Swaps in an antibody Fv against a bacterial urease-associated protein

The target is a urease-associated protein from bacteria, possibly just one domain of it. The site is mostly loops, with a short strand and part of a helix.

Target sequence: MLELRPICEHCAKPLPPEAPDARICSYECTFCAACVEQVLLDVCPNCGGGFAPRPIRPASRLTRHPPATEAIHHPVDPVAHSAFAARSAAGTAE

Starting Fv: VH: QVQLQQPGAELVKPGASVKLSCKASGYNFAYSSMHWVKQRPGHGLEWIGEIYPETGKTNYNEKIQKKATLTADKSSSTAFMQLSSLTSEDSAVYYCARTGLPPTIGVWGAGTTVTVSS VL: DILLTQSPAILSVSPGERVSFSCRASQSVKIFLHWYQQRTNGSPRLLIKYDDDLESGIPSRFSGSGSGTDFTLSINSVESEDIANYYCQQNKSSRVTFGSGTKLEIK

Predicted structure:
Amino acid sequence: MLELRPICEHCAKPLPPEAPDARICSYECTFCAACVEQVLLDVCPNCGGGFAPRPIRPASRLTRHPPATEAIHHPVDPVAHSAFAARSAAGTAE
Amino acid sequence: QVQLQQPGAELVKPGASVKLSCKASGYNFAYSSMHWVKQRPGHGLEWIGEIYPETGKTNYNEKIQKKATLTADKSSSTAFMQLSSLTSEDSAVYYCARTGLPPTIGVWGAGTTVTVSS
Amino acid sequence: DILLTQSPAILSVSPGERVSFSCRASQSVKIFLHWYQQRTNGSPRLLIKYDDDLESGIPSRFSGSGSGTDFTLSINSVESEDIANYYCQQNKSSRVTFGSGTKLEIK
């Protein structure tokens, strides 16, 4: 089941289940749209993949299937990540 | 080149406190989390916690009796762990290790051997 | 906490043999599983990151694979310098955990 994580992994901005600016990678690492655009340059710092808008879980479903409560906060070094993002965007192969 | 310098040994008495240092060089200290890991003789690796030096935010292992306090000094690029109320169970090697790229624990110090004896 | 169970505790093999180390997670850690080598009196050394990504400077005889809960570290031809303890570690959760370790011995 998709984890609705409570904060942006980079800036700690709250991302409640209804947040329109929550973004996820294919492994569900969660960031706000501002961080994805301005810091991550559309490249996940963990897997190197892209991002999509997080689906909204209807409020009627949250009682039985609540959001995740564990806050994951792993801020990214913007300079080091810019180099990593450039390599991932180029489709770097050895 | 990334380096983490730790003192080799600390001899302390039961009930005392010790402050372990980890001096970093060769990377942006403020923007990489520093982890601390305990290893008792003949045992595996036990995660103590981490600190993000830019903000000073910490994250500790809840399953360990809270003995550690993590701090960081950005101006000297040094992370610290204070261990308090020491007992023989705290005799171990304590490693600092920093987050790499992609973010996971990548570079380890040589460790500080803490010996608690009367 | 996510429990990482490593088996067996000790592997004893001859030089040149293929060896595999097992790590099982109590719940899915997706790709957030990493492998470390620790030689006697040495610091841990990162071997494999994010399931199967070989760390720079690590020999190509090391490889990793996984399914989110079941992970394998392999050495395709064991050398004497590979005598060490091997640990898996997850950071899918904010609370990092290590496996108990597997000791590699050479007959």

All structures and binding outcomes here are computed predictions, not measurements. Numbering runs sequentially along each chain rather than by an antibody scheme. Binder residues are labelled heavy or light; all others are the target's.

1. With heavy Asn28Tyr in place, the target is predicted to be engaged less well than by the starting design. The CDR-H1 asparagine only grazes Asp77, and the variant has no reliable pose, so contacts cannot explain the loss.

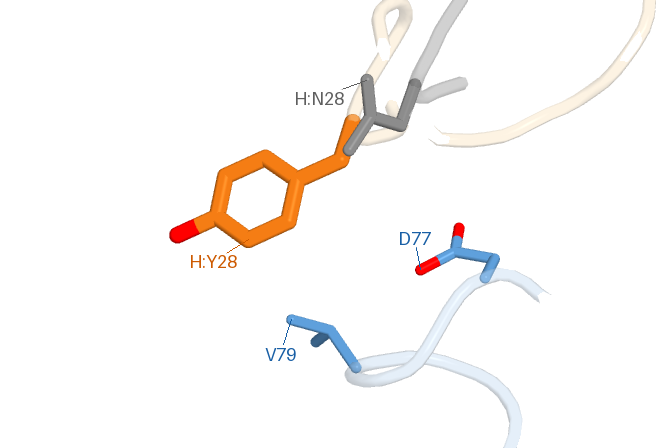
Heavy Asn28Tyr near Asp77 and Val79, with the old side chain gray, the new one orange and target residues blue. Dashes in these pictures mark polar contacts in a single prediction; only those that persist from model to model count as bonds in the text.

2. After light Tyr50Ile, the binder is expected to gain greatly in affinity. This CDR-L2 position gives up a hydrogen bond to Asn46 but still packs against it, and light Asn91 now meets His74. A smaller side chain may let the surrounding loops settle better. This becomes the best design so far.

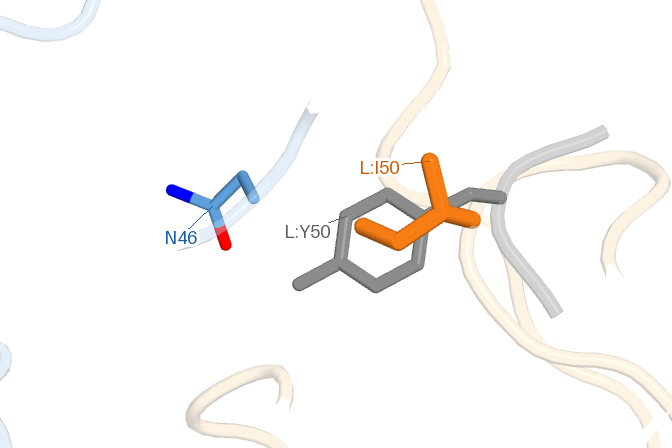
Light Tyr50Ile beside Asn46.

3. If heavy Ser32Gly and light Lys30Arg are introduced, predicted binding weakens sharply. Heavy 32 is marginal either way. In CDR-L1, arginine keeps lysine's salt bridge to Glu28 and adds one to Glu3, but loses the hydrogen bond to Tyr27's backbone and remains near the positive Arg5. Either swap could be responsible.

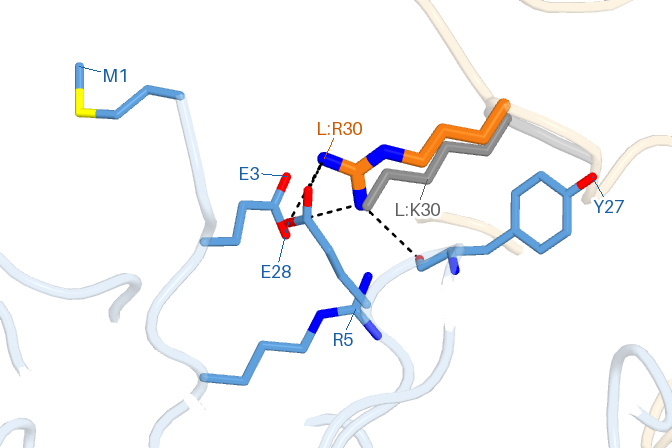
Light Lys30Arg with Glu3, Arg5, Tyr27 and Glu28.

4. Against the best design so far, light Ile31Phe plus light Ser94Thr is predicted to make a much poorer binder. Beforehand, the isoleucine rests on Tyr27 and the CDR-L3 serine hydrogen-bonds to Glu70 through backbone and side chain. Both replacements add bulk, but without a dependable pose, crowding is only a guess.

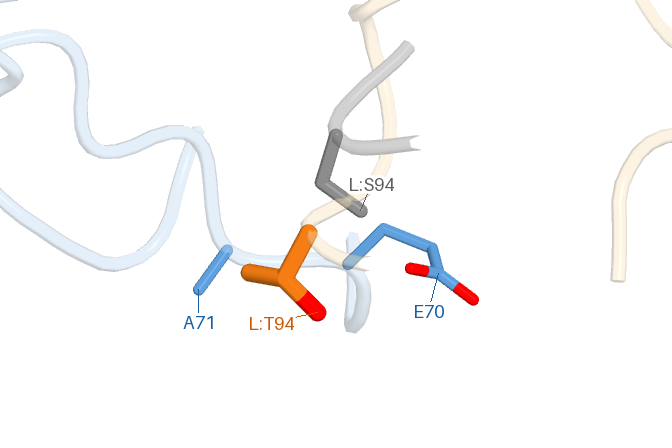
Light Ser94Thr with Glu70 and Ala71.

5. Following heavy Pro103Asn, the modelled complex shows essentially unchanged binding. The CDR-H3 proline lies against Pro45 and Asn46. Asparagine supplies the backbone NH that proline lacks, bonding to Pro45's backbone, and also hydrogen-bonds to Asn46 and His74. Some light-chain packing disappears, perhaps cancelling the benefit, and the proline stays.

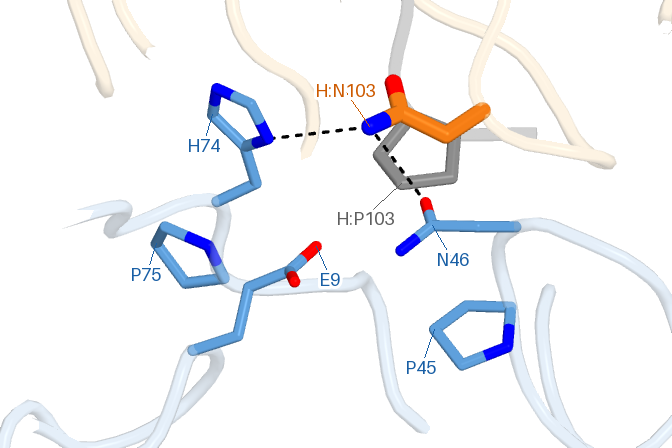
Heavy Pro103Asn among Glu9, Pro45, Asn46 and His74.

6. With light Lys30Gln in place, predicted engagement is worse than for the best design so far. Glutamine keeps the bond to Tyr27's backbone and avoids repelling Arg5, but forfeits the Glu28 salt bridge. Positive charge here seems worth having despite the neighbouring arginine.

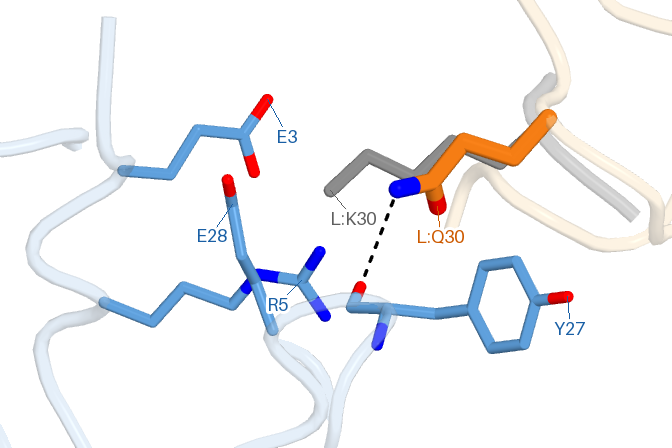
Light Lys30Gln with Arg5, Tyr27 and Glu28.

7. After heavy Ser32Lys and heavy Pro102Gly, a large loss in affinity is expected. The serine only brushes Asp77, and the proline Pro45 and Asn46. Glycine might loosen CDR-H3, or lysine might not fit, but the pose is too uncertain to tell.

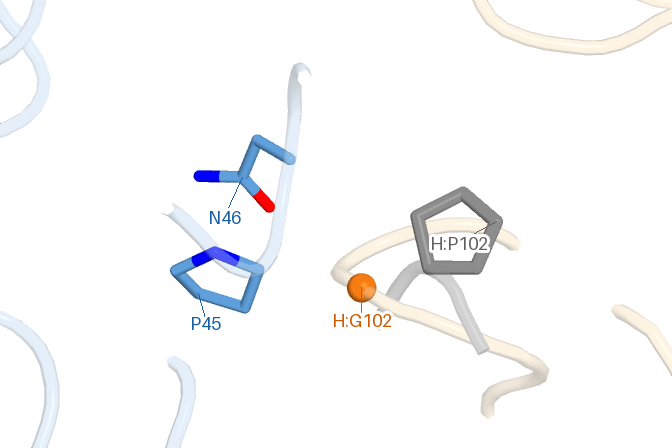
Heavy Pro102Gly near Pro45 and Asn46.

8. If heavy Pro103Arg is introduced, binding is predicted to improve. Arginine makes asparagine's hydrogen bonds to Pro45, Asn46 and His74, and also packs on His74 and reaches Glu9 for a salt bridge. Since asparagine only breaks even, that length and charge probably matter. Heavy Leu101 gains packing on Pro45 and His81, while light Ile50 leaves Asn46. The swap is carried forward.

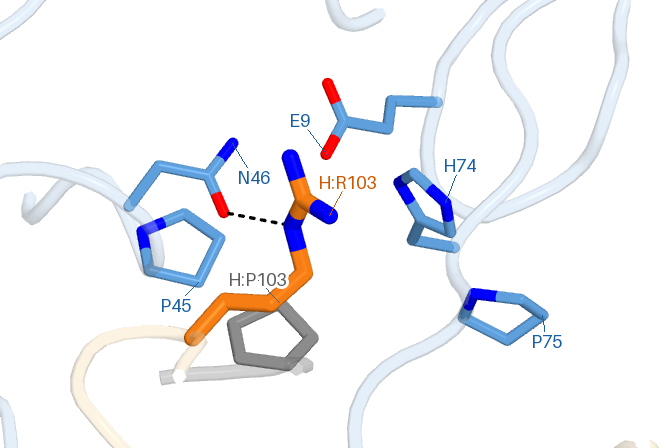
Heavy Pro103Arg among Glu9, Pro45, Asn46 and His74.

9. Against the best design so far, light Ser93Thr leaves predicted affinity about the same. Both side chains sit at the fringe of Glu70, so the extra methyl has little to do. Serine stays.

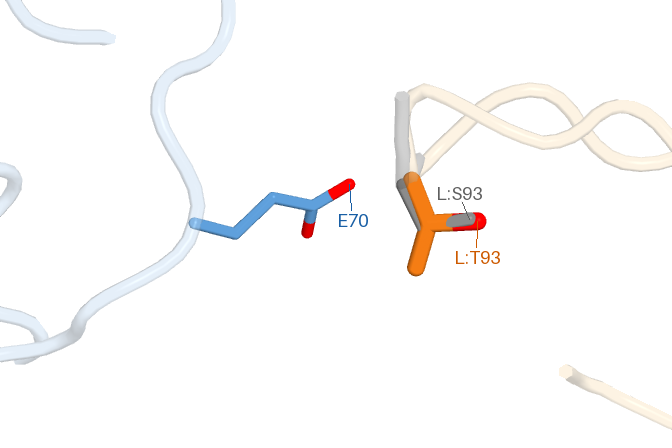
Light Ser93Thr near Glu70.

10. Following heavy Tyr31Phe, the modelled complex binds about as well as before. Either CDR-H1 ring packs on Asp77, suggesting the hydroxyl is dispensable. Heavy Lys57 loses its hydrogen bond to His73 at no evident cost, and the swap is not kept.

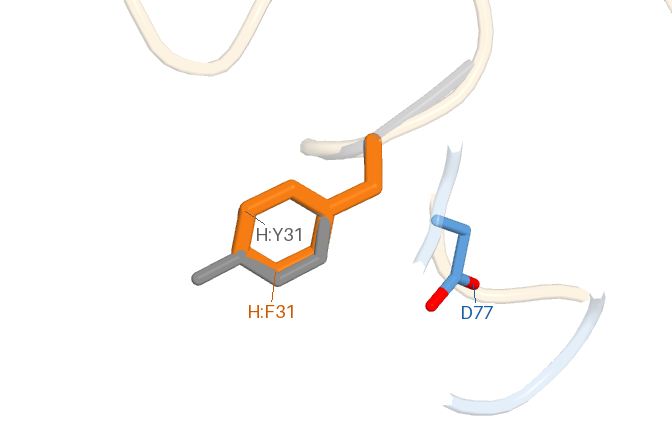
Heavy Tyr31Phe beside Asp77.

11. With heavy Pro102Tyr and light Ser93Thr in place, the target is predicted to be engaged less well. Tyrosine keeps proline's current contact with Phe84 and adds Asn46 and Cys47, but heavy Leu101 comes off Pro45 and Ala80. The threonine remains peripheral and is neutral alone, so the likelier cause is the large ring displacing its neighbour.

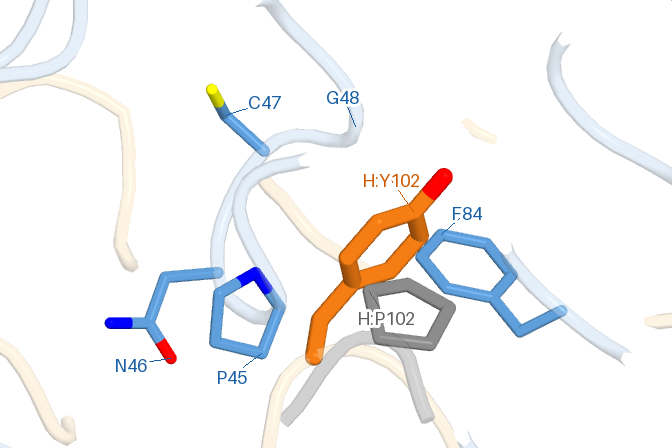
Heavy Pro102Tyr with Asn46, Cys47 and Phe84.

12. After light Ile31Val, computed affinity is on a par with the best design so far. Valine still packs on Tyr27, so a slightly smaller branched side chain apparently suffices. Isoleucine is retained.

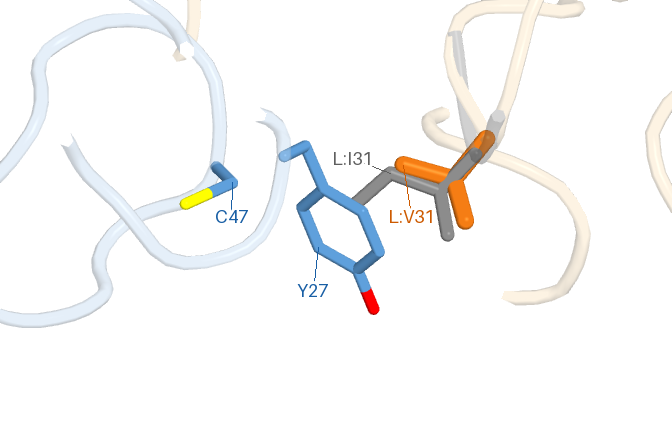
Light Ile31Val with Tyr27 and Cys47.

13. If light Ile31Met and light Ser94Thr are introduced, predicted binding falls steeply. Methionine extends beyond Tyr27 to Asn46 and Cys47, while light Phe32 loses Tyr27. Threonine preserves the Glu70 bonds and adds packing on Ile72. Both variants containing this threonine fare badly, but both also alter light 31, so the blame cannot be assigned.

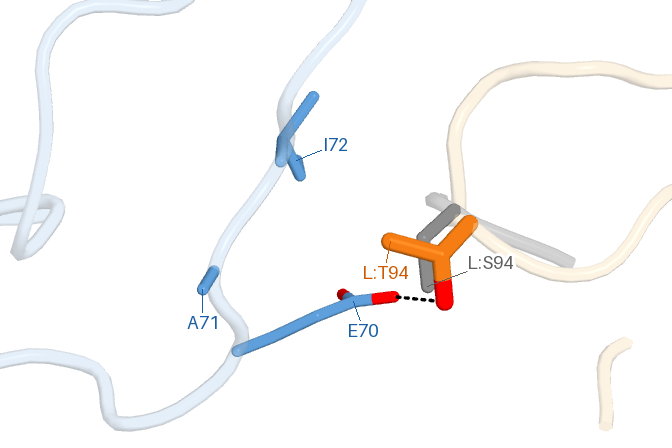
Light Ser94Thr with Glu70, Ala71 and Ile72.

14. Against the best design so far, heavy Arg103Ser is predicted to give a poorer binder. Serine still contacts Asn46 and His74, but the Glu9 salt bridge and the hydrogen bonds to Pro45 and His74 are gone. That supports the case for a long, charged side chain.

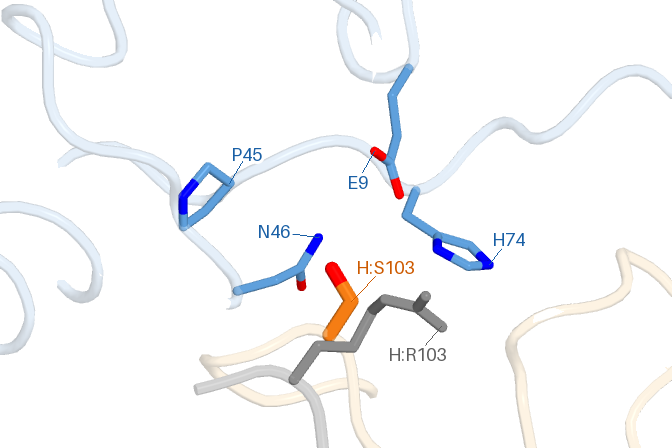
Heavy Arg103Ser among Glu9, Pro45, Asn46 and His74.

15. Following light Ser93Tyr and light Ser94Gly, the modelled complex shows severely impaired binding. Tyrosine turns a marginal position into one that hydrogen-bonds to Glu3 and packs on Ile72, while glycine abandons serine's bonds to Glu70. Losing that anchor is a plausible cause, though neither swap is tested alone.

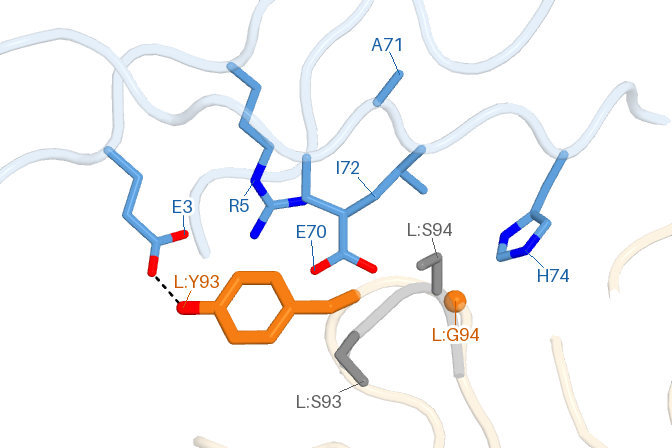
Light Ser93Tyr and Ser94Gly with Glu3, Glu70, Ile72 and His74.

16. With light Phe32Val in place, predicted engagement is far worse. The CDR-L1 phenylalanine spans Tyr27, Cys29 and Asn46, whereas valine reaches only Tyr27. This patch appears to need the breadth of a ring, and new contacts elsewhere do not compensate.

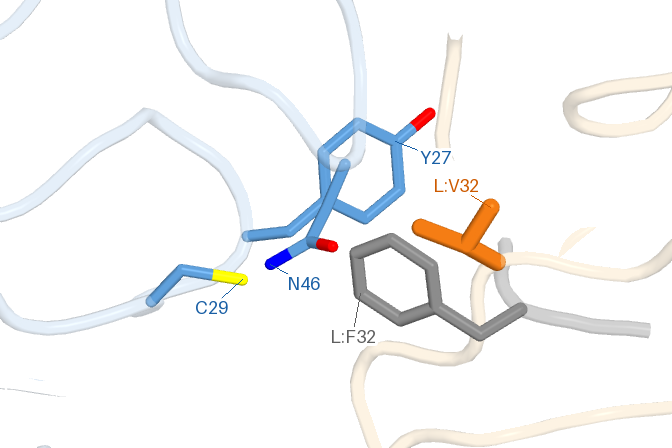
Light Phe32Val with Tyr27, Cys29 and Asn46.

17. After heavy Tyr31Lys and light Ser93Gly, the binder is expected to gain affinity. Lysine packs on Asp77 as tyrosine does; their opposite charges may help, although no salt bridge appears. Glycine trades serine's faint Glu70 contact for a backbone hydrogen bond to His74, perhaps through added flexibility. The credit cannot be split, and both swaps are kept.

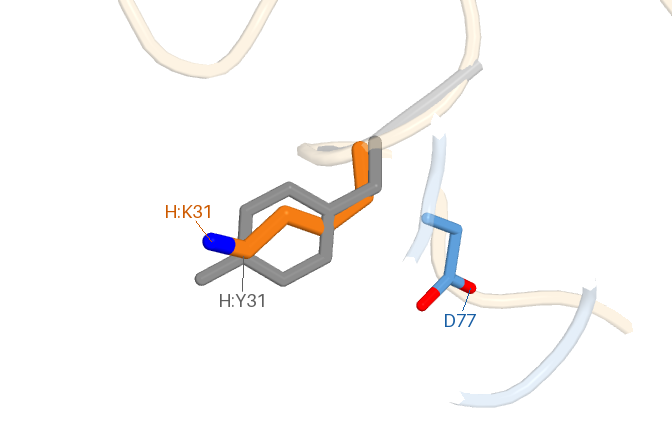
Heavy Tyr31Lys beside Asp77.

The best design overall combines light Tyr50Ile, heavy Pro103Arg, heavy Tyr31Lys and light Ser93Gly. It is predicted to bind far better than the start, with a confidently modelled interface.

Final Fv: VH: QVQLQQPGAELVKPGASVKLSCKASGYNFAKSSMHWVKQRPGHGLEWIGEIYPETGKTNYNEKIQKKATLTADKSSSTAFMQLSSLTSEDSAVYYCARTGLPRTIGVWGAGTTVTVSS VL: DILLTQSPAILSVSPGERVSFSCRASQSVKIFLHWYQQRTNGSPRLLIKIDDDLESGIPSRFSGSGSGTDFTLSINSVESEDIANYYCQQNKGSRVTFGSGTKLEIK

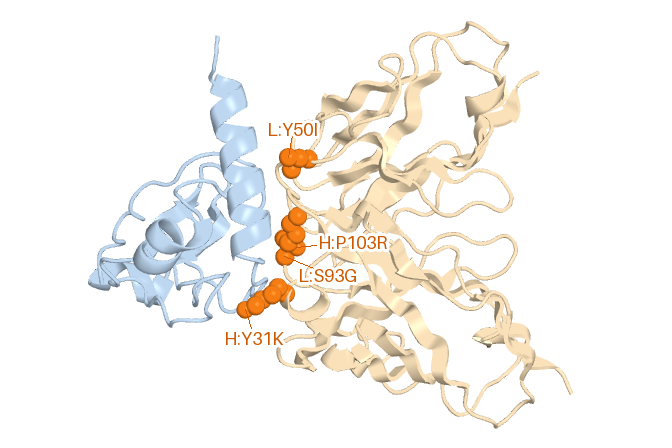
The final complex, with the target pale blue, the binder pale orange and side chains that differ from the start as orange spheres.

So what does this target want? In CDR-H3, the predictions favor arginine at heavy 103, reaching Glu9 while bonding to Pro45, Asn46 and His74. Beside it, compact heavy Pro102 and hydrophobic heavy Leu101 cover the helix around Phe84. On the light chain, they favor lysine at 30 for Glu28 and Glu3, a modest branched side chain at 31 against Tyr27, and phenylalanine at 32 across Tyr27, Cys29 and Asn46. Isoleucine is preferred to tyrosine at light 50, and serine at light 94 holds Glu70. Heavy Lys31 and light Gly93 are supported as a pair.

The predictions argue against shrinking light 32 or heavy 103, neutralising light 30, or putting tyrosine at heavy 28 and probably heavy 102. Be wary of enlarging light 31 or changing light 94 or heavy 32, though that evidence comes only from paired swaps. Extra contacts are no guarantee of better predicted binding, especially when a neighbour loses its own.